The surface this nanobody came to cover, on a PqqD family protein from Priestia megaterium, was mostly beta strand, with some adjoining loop and a small piece of helix. It mixed aliphatic and aromatic side chains with glycines and polar and charged groups.

Target sequence: MNFQTSQNVVFTETDGEAVVLDIESGIYFGLDEVGVDIWKLIEQHGSSDKVKKNMLKMYDVQEEVLEVQLHTFLESLLEKGLITSV

Starting nanobody: QVQLVESGGGLVQAGGSLRLSCAVSGRTSSLAAVGWFRQAPGKEREFVAGIVLLGGFTYVADSAKGRFTISRDNAKNSVYLQMDSLKPEDTALYYCAAQDLDGVRSISDPREEYYWGQGTQVTVSS

Here is the predicted structure of the unmutated complex.
């Protein structure tokens, strides 16, 4: 699965927390430290497989647990238009 | 838990200006956004402008772009709406609204969960 962040999204980060805002729709989403890592990996790689592989290197987590949580997170971003599939 | 007090409303002639203030107090550490909505008699509450507190990004409704500016004073825990070039159709009760960060939110959808102020009347005469 390949994604890109929406061109209308602004991202701001302070002390490991962040918010993304779509300036066209007014939809925004708060990110904790894990969410920030996922967002930056989407920007860098655009591939859910590569995001997962990098997350497994960064965190001590079971692959099956990460797959579910990553899928849920990405679906939420897609539904609200903060990322798009390519 | 969160209290919002609006002020600065009043009667003004068309073409005039007003500045609305929203003083935000209480448990404010969880707030993600503060904004302004308005409601004219017989109409639904509609979004005017909002500001995302982290980073200070603003979002302004199409009907208000170029005329209204939202800003924040962190030291006073206050959010302002500067309204310029006012028109009779801007006549409404203006509400300050605040949102907690909880999943994915819309800053502009009046159906979202907000803390609401009591409102301040703005009346624009022709």
């Amino acid at each position: 699965m390949n994604f890109q962040t929406s061109q209308n999204v602004v991202f701001t980060e302070t002390d490991g927390e962040a918010v993304v805002l779509d300036i066209e729709s007014g939809i925004y989403f708060g990110l904790d430290e894990v969410g920030v890592d996922i967002w930056k990996l989407i920007e860098q790689h655009g591939s859910s497989d590569k995001v997962k592989k990098n997350m497994l290197k960064m965190y001590d987590v079971q692959e099956e647990v990460l797959e579910v949580q990553l899928h849920t997170f990405l679906e939420s971003l897609l539904e609200k238009g903060l990322i798009t599939s390519v | 838990q969160v209290q919002l007090v609006e002020s600065g409303g009043g009667l003004v002639q068309a073409g005039g200006s007003l500045r609305l203030s929203c003083a935000v107090s209480g448990r404010t550490s969880s707030l993600a956004a503060v904004g302004w909505f308005r409601q004219a008699p017989g109409k639904e509450r509609e979004f005017v402008a909002g500001i995302v507190l982290l980073g200070g990004f603003t979002y302004v409704a199409d009907s208000a772009k170029g005329r209204f500016t939202i800003s924040r004073d962190n030291a006073k825990n206050s959010v302002y709406l500067q309204m310029d070039s006012l028109k009779p159709e801007d006549t409404a009760l203006y509400y300050c609204a605040a949102q907690d960060l909880d999943g994915v939110r819309s800053i502009s959808d009046p159906r979202e969960e907000y803390y609401w102020g009591q409102g301040t009347q703005v009346t624009v005469s022709s």

Every structure and binding outcome here was predicted by computation, not measured. A script chose the mutations, applying each set to the best design so far, the incumbent. Numbering runs sequentially along each chain rather than following an antibody scheme, and residues are the binder's unless marked as the target's.

## Round 1: Tyr59Phe, Val104Ala

Tyr59 sat in CDR2 and Val104 in CDR3, with no assignable contacts because the starting design could not be placed reliably. With both mutations, the complex was predicted to form more readily, and both were kept. Phe59 rested against target Leu21, Ile23 and Gly26, and Ala104 against target Phe29 and Lys80. Removing a hydroxyl plausibly suited the first, greasy patch, and a smaller side chain may have suited the second.

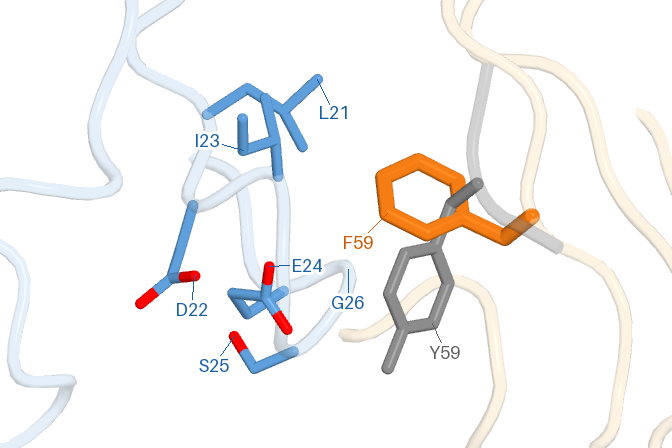
Tyr59Phe beside target Leu21, Ile23 and Gly26, with the old side chain gray, the new one orange and target residues blue. Here and below, any dashes link polar atoms that lie close in one sampled model; the text follows the consensus of the predictions, so the two can differ.

## Round 2: Ser29Arg, Ala32Gly, Val52Ile

In CDR1, Ser29 grazed target Glu17 and Ala32 leaned on target Tyr28, while CDR2's Val52 contacted target Leu21 and Tyr28. Against the incumbent, the triple mutant was predicted to bind tighter, and it took over. Arg29 had no lasting contact, Gly32 only brushed target Tyr28, and Ile52 kept both partners. Isoleucine's extra carbon may have filled that space better, though it was not tested alone.

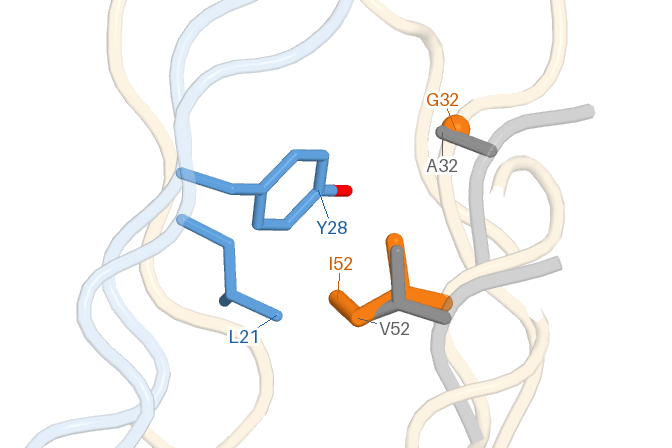
Val52Ile and Ala32Gly with target Leu21 and Tyr28.

## Round 3: Phe59Val

Phe59 spanned target Leu21, Ile23 and Gly26. Carrying valine there, the binder underperformed the incumbent in predicted binding. Val59 reached only target Leu21, and nearby Phe57 traded target Ile23 for Phe11 and Thr12. Valine was probably too short to cover the patch, despite being hydrophobic.

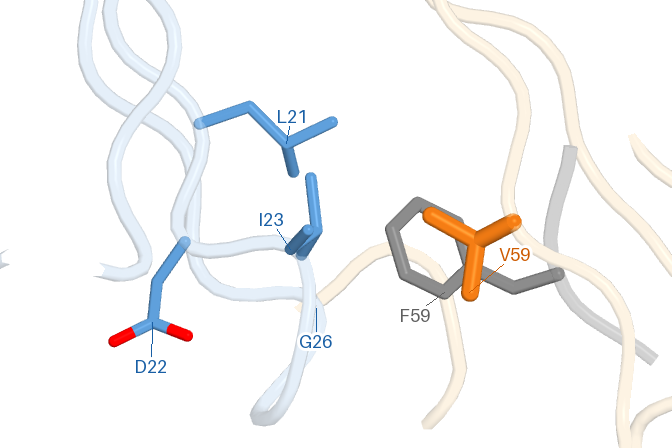
Phe59Val with target Leu21, Ile23 and Gly26.

## Round 4: Gly103Met

Gly103 in CDR3 lightly touched target Tyr28, Phe29 and Gly30. In the modelled complex, the methionine variant bound less favorably than the incumbent. Met103 merely skimmed target Tyr28 and Phe29 and lost touch with target Gly30. The loop may have needed glycine's small size or backbone freedom to lie close.

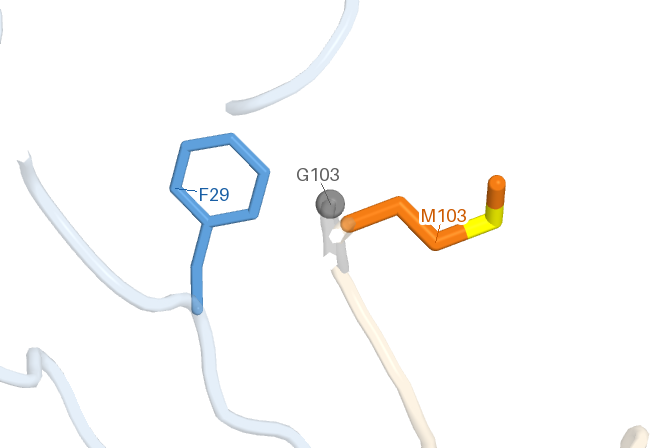
Gly103Met beside target Phe29.

## Round 5: Leu54Asn, Asp100Glu

Leu54 in CDR2 lay on target Thr12, Ala18 and Val19, and Asp100 in CDR3 grazed target Tyr28. Together, the mutations were predicted to be detrimental to binding and were dropped. The binder adopted a different pose, with Asn54 against target Glu17 and Glu100 lacking a steady partner. A polar amide was probably a poor substitute for leucine's hydrophobic packing.

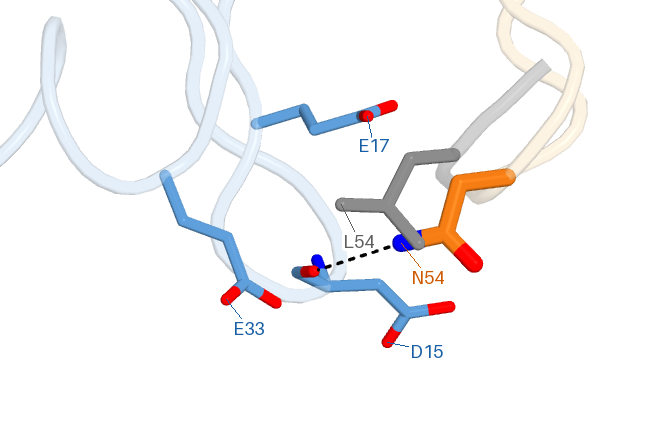
Leu54Asn near target Asp15, Glu17 and Glu33, with the old binder laid onto the new pose.

## Round 6: Leu54Val

The same leucine, on target Thr12, Ala18 and Val19, was now changed alone. Predicted binding improved, and Val54 was carried forward. It contacted target Thr12, Glu13, Glu17 and Val19, suggesting that a compact branched side chain fitted these strands better while remaining hydrophobic.

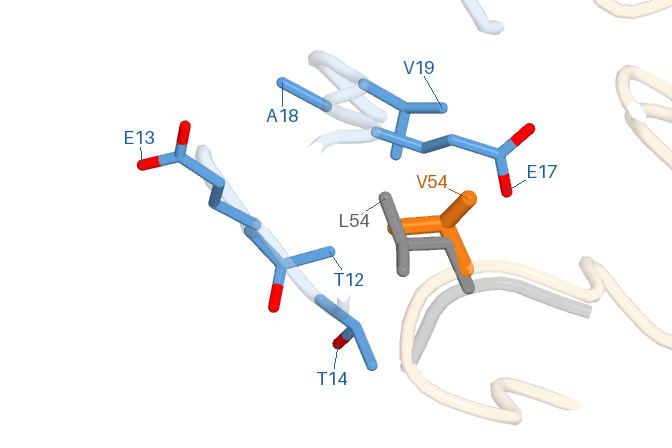
Leu54Val among target Thr12, Glu13, Glu17 and Val19.

## Round 7: Phe59Val, Glu112Asp

Phe59 covered target Leu21, Ile23 and Gly26, while Glu112 in CDR3 just reached target Lys80. With both shortened, the complex was expected to form far less readily than the incumbent's. Val59 scarcely met target Leu21, Asp112 held no contact, and Ile52 slipped off target Leu21. Losing the ring had already hurt in round 3, and the larger drop could reflect the shorter acid or the Val54 background.

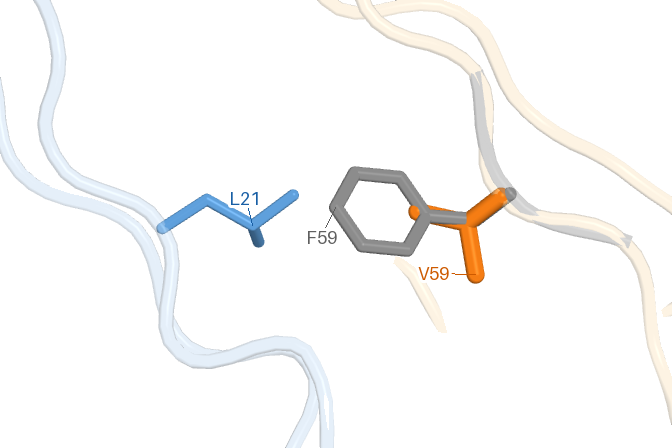
Phe59Val beside target Leu21, with the old binder laid onto the new pose.

## Round 8: Ser106Glu

Ser106 in CDR3 brushed target Gly26 and Ile27. The variant and the incumbent were predicted to bind about the same, so serine stayed. Glu106 did pack against target Ile27, but apparently that added too little to matter.

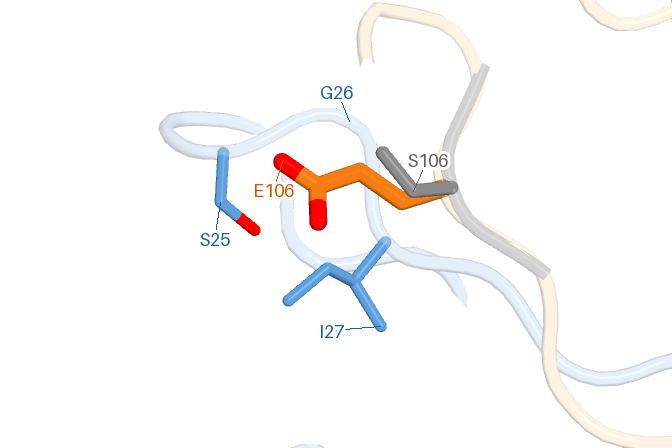
Ser106Glu with target Ser25, Gly26 and Ile27.

## Round 9: Ser30Lys, Ala33Val, Gly55Asp

In CDR1, Ser30 made a backbone hydrogen bond to target Glu17 and Ala33 sat against target Tyr28. Gly55 in CDR2 grazed target Thr12 and Thr14. The binder carrying all three mutations fell short of the incumbent in predicted binding. Asp55 gained a hydrogen bond to target Thr14, but both CDR1 contacts vanished and Leu101 left target Tyr28. The new bond seemingly could not repay those losses.

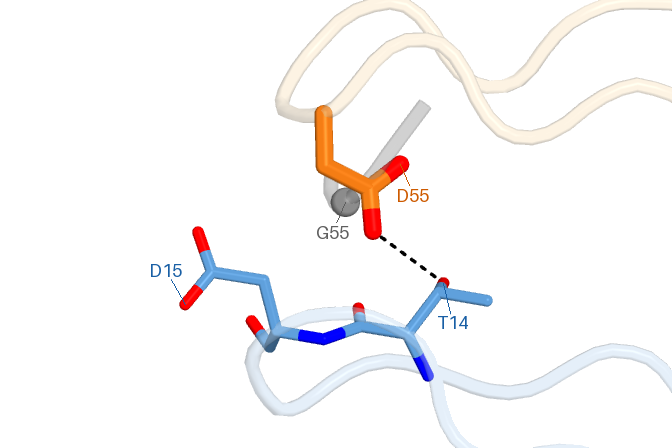
Gly55Asp near target Thr14 and Asp15, with the old binder laid onto the new pose.

## Round 10: Ala104Tyr, Ile107Tyr

Ala104 nestled against target Phe29 and Lys80, and Ile107, also in CDR3, both packed on target Gly26 and hydrogen-bonded to it backbone to backbone. In the modelling, the double tyrosine variant bound far less favorably than the incumbent. No reliable pose emerged, so contacts could not explain the result, although bulky rings may have blocked the loop's approach.

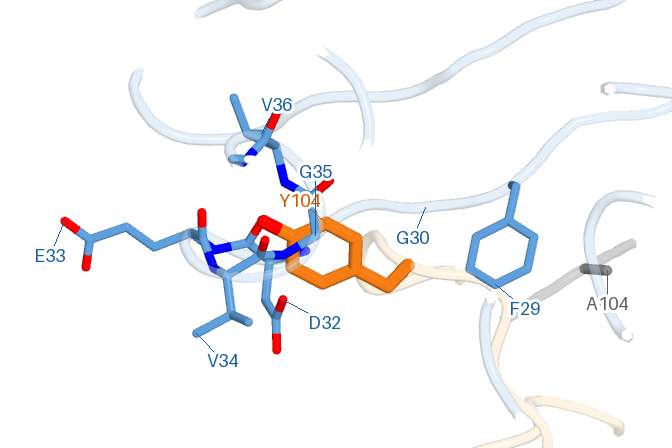
Ala104Tyr near target Phe29, Gly30 and Asp32, with the variant laid onto the earlier design's pose.

## Round 11: Val54Ile, Phe59Tyr

Val54 touched target Thr12, Glu13, Glu17 and Val19, and Phe59 touched target Leu21, Ile23 and Gly26. These conservative mutations were predicted to harm binding, and neither was kept. Ile54 lost target Glu13, while Tyr59 hydrogen-bonded to the backbone of target Ile23 but left target Leu21. Satisfying the hydroxyl may have cost hydrophobic packing, though either mutation could have been responsible.

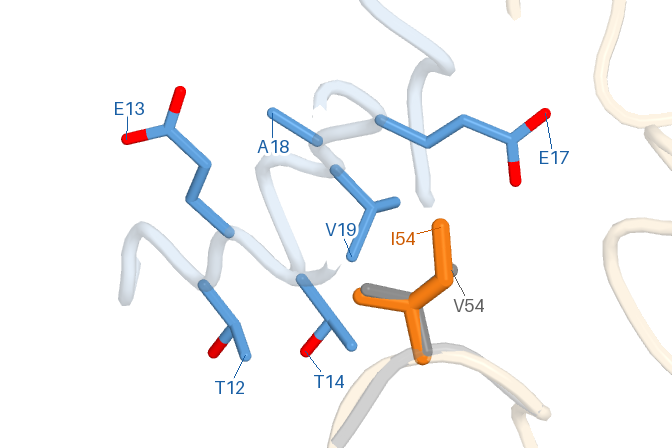
Val54Ile among target Thr12, Glu13, Glu17 and Val19.

## Round 12: Leu101Tyr, Arg105Pro

In CDR3, Leu101 contacted target Glu17, Val19, Tyr28 and Gly30, and Arg105 lay against target Tyr28 with their backbones hydrogen-bonded. Predicted binding worsened greatly, and the incumbent stood. In a different pose, Tyr101 hydrogen-bonded to target Asp32 and the Pro105 backbone to that of target Gly30. Proline lacks an amide hydrogen and may have disrupted the original pairing, while tyrosine may have outgrown leucine's niche.

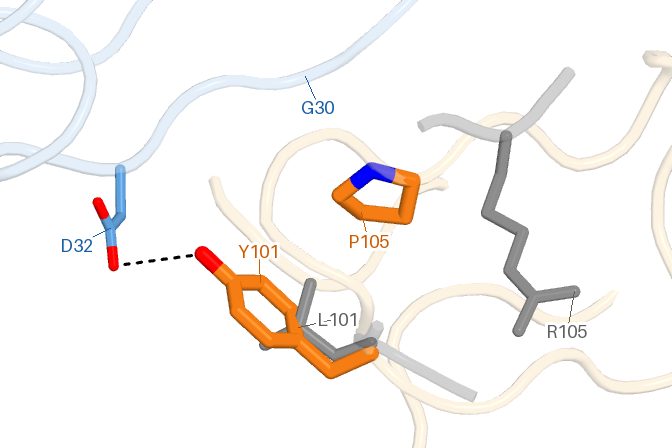
Leu101Tyr and Arg105Pro near target Gly30 and Asp32, with the old binder laid onto the new pose.

## Round 13: Ala33Leu, Val54Ser

Ala33 rested on target Tyr28, and Val54 on target Thr12, Glu13, Glu17 and Val19. After both mutations, the complex was predicted to form much less readily than the incumbent's. The pose shifted: Leu33 had no stable contact, Ser54 hydrogen-bonded to target Glu17, and Ile52 and Phe57 moved from target Leu21 to Val19. Added bulk at 33 or lost packing at 54 could have displaced the binder.

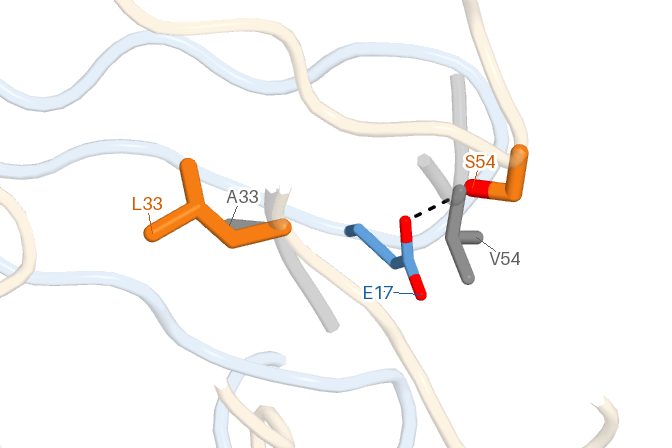
Val54Ser and Ala33Leu with target Glu17, the old binder laid onto the new pose.

## Round 14: Gly103Thr, Arg105Pro, Ser106Ala

By now Gly103 shared a backbone hydrogen bond with target Gly30, as Arg105 did with target Tyr28, while Ser106 skimmed target Gly26 and Ile27. Against the incumbent, this variant was predicted to bind far more weakly. It could not be placed with confidence, leaving no contacts to interpret. Disturbed strand-like pairing was a plausible cause, consistent with the earlier proline variant.

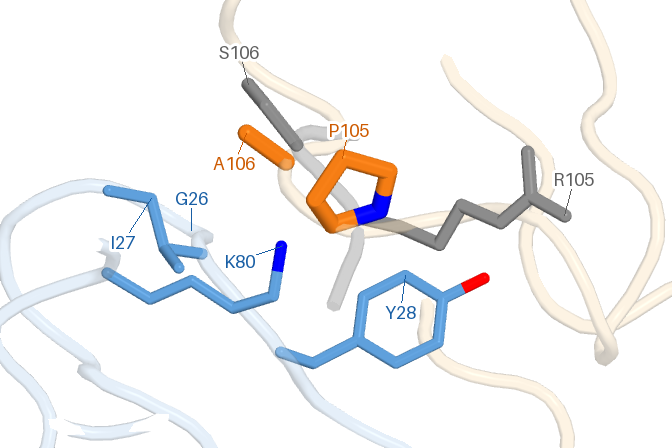
Arg105Pro and Ser106Ala with target Gly26, Ile27, Tyr28 and Lys80.

## Round 15: Gly103His, Glu112Leu

Gly103 paired with the backbone of target Gly30, and Glu112 lightly touched target Lys80. Carrying both mutations, the binder trailed far behind the incumbent in computed binding. His103 lost the hydrogen bond and only grazed target Gly30, Leu31 and Asp32, and Leu112 found no steady partner. Crowding at 103 probably contributed, perhaps along with lost charge attraction to the lysine.

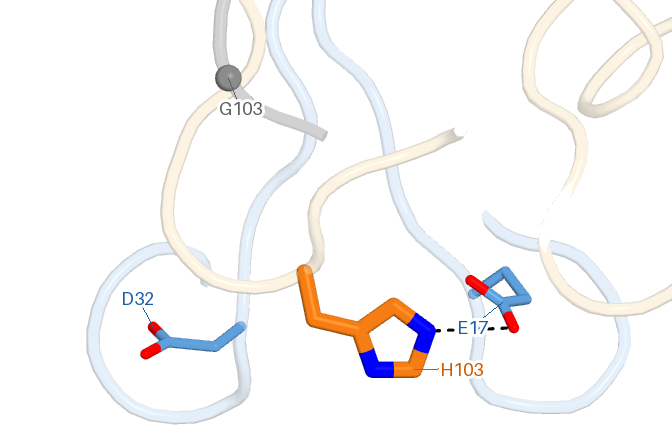
Gly103His near target Glu17 and Asp32, with the old binder laid onto the new pose.

## Round 16: Ser30Gly, Ile52Thr

Ser30 hydrogen-bonded to target Glu17, and Ile52 bridged target Leu21 and Tyr28. In the modelled complex, the double mutant bound much less favorably than the incumbent. Neither new residue kept a contact, and Val54 and Phe57 lost some packing too. Smaller, polar threonine likely undermined the hydrophobic center of CDR2, although the CDR1 loss may also have counted.

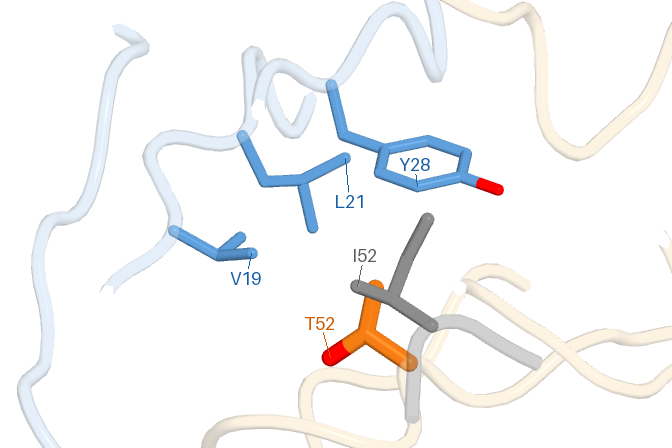
Ile52Thr with target Val19, Leu21 and Tyr28.

## Round 17: Asp100Phe, Gly103Phe

Asp100 brushed target Tyr28, and Gly103 held its backbone bond to target Gly30. The phenylalanines were predicted to be highly detrimental to binding and were discarded. Neither engaged the target steadily, so the loop apparently gave up a hydrogen bond for no useful packing.

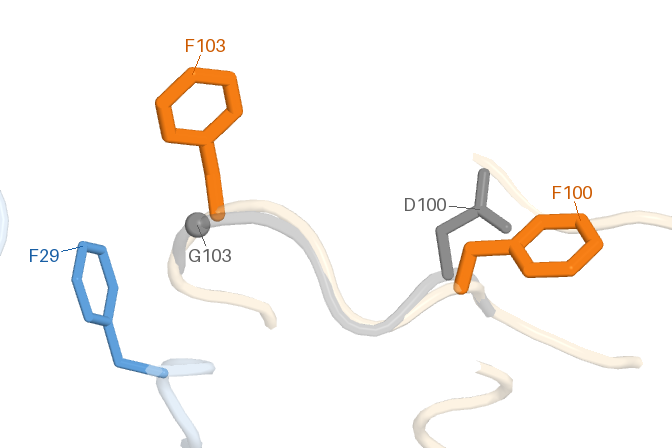
Gly103Phe and Asp100Phe with target Phe29.

## Round 18: Ser30Asn, Val54Leu, Gly103Trp

Ser30 and Gly103 hydrogen-bonded to target Glu17 and Gly30 respectively, and Val54 lay on target Thr12, Glu13, Glu17 and Val19. Predicted binding worsened, leaving the incumbent in place. Asn30 lost its contact, and Leu54 swapped target Glu13 for Ala18. Trp103 settled against target Phe29 and Ser76, while Asp102 took over the backbone bond to target Gly30. That compensation may explain why the drop was smaller than in round 17.

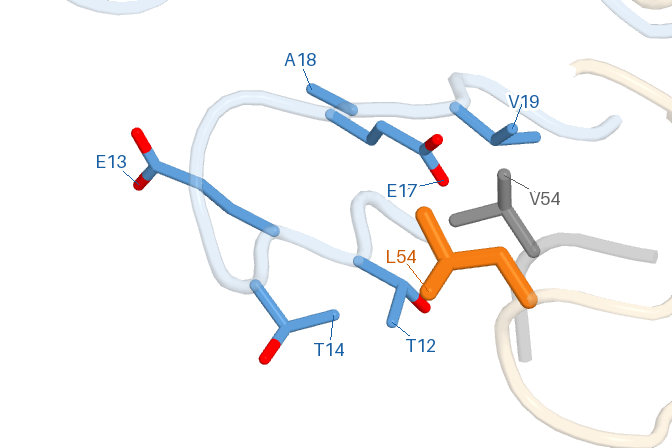
Val54Leu among target Thr12, Glu17, Ala18 and Val19.

## Round 19: Ser108Leu, Tyr114Trp

In CDR3, Ser108 just reached target Ser25, and Tyr114 had no consistent contact. With both mutations, the complex was predicted to form more readily, and both were kept. Leu108 packed against target Ser25 and Gly26, while Trp114 remained unengaged. Elsewhere, Val54, Phe57 and Leu101 lost target Glu13, Val10 and Tyr28 respectively. Leucine's added packing was the more visible explanation, but an indirect effect of tryptophan could not be excluded.

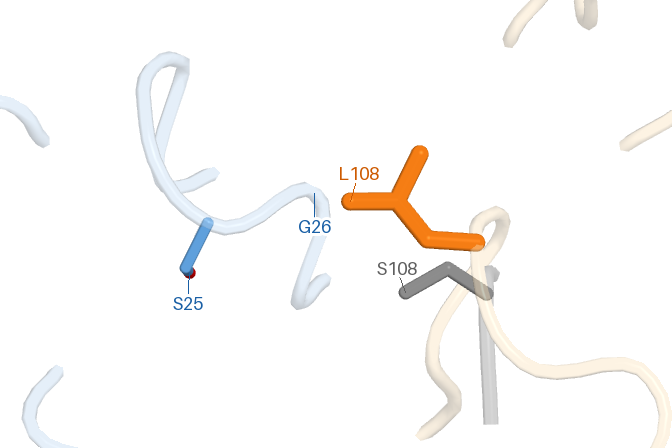
Ser108Leu beside target Ser25 and Gly26.

## What the predictions favored

The round 19 design was the overall best, predicted to bind far better than the start, with moderate confidence in its interface. It carried Ser29Arg, Ala32Gly, Val52Ile, Leu54Val, Tyr59Phe, Val104Ala, Ser108Leu and Tyr114Trp, of which only Leu54Val was tested alone.

Final nanobody: QVQLVESGGGLVQAGGSLRLSCAVSGRTRSLGAVGWFRQAPGKEREFVAGIILVGGFTFVADSAKGRFTISRDNAKNSVYLQMDSLKPEDTALYYCAAQDLDGARSILDPREEWYWGQGTQVTVSS

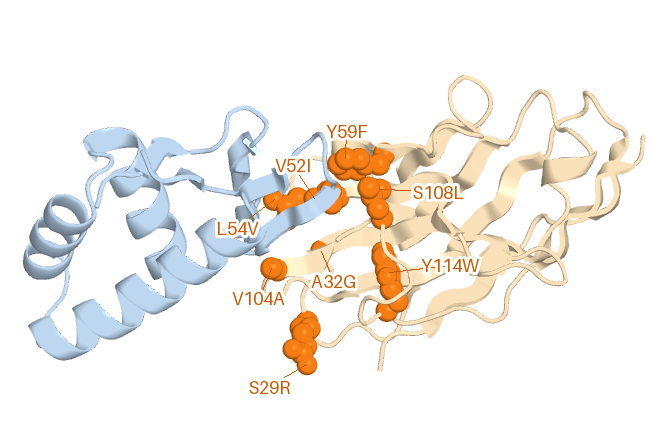
The whole final complex, with the target pale blue, the binder pale orange and side chains that differ from the start as orange spheres.

The predictions favored a hydrophobic CDR2 with each side chain sized to its spot: isoleucine at 52 on target Leu21 and Tyr28, compact valine at 54 near target Thr12 and Val19, and phenylalanines at 57 and 59 over target Leu21 and Ile23. Small Ala33 and hydrogen-bonding Gln99 helped surround target Tyr28, while Ser30 and Leu101 engaged target Glu17.

In CDR3 they favored a close-lying backbone, with Arg105 and Ile107 paired to target Tyr28 and Gly26. That arrangement went with glycine at 103, small alanine at 104 against target Phe29 and Lys80, and leucine at 108 by target Ser25, while position 106 tolerated glutamate.

The changes to avoid, judging mostly from combined mutations, were polar residues at 52 or 54, a short side chain at 59, added bulk at 33, 103 or 104, tyrosine at 101 or 107, and proline at 105. Variants that gained a side-chain hydrogen bond while giving up existing packing were consistently predicted to bind worse.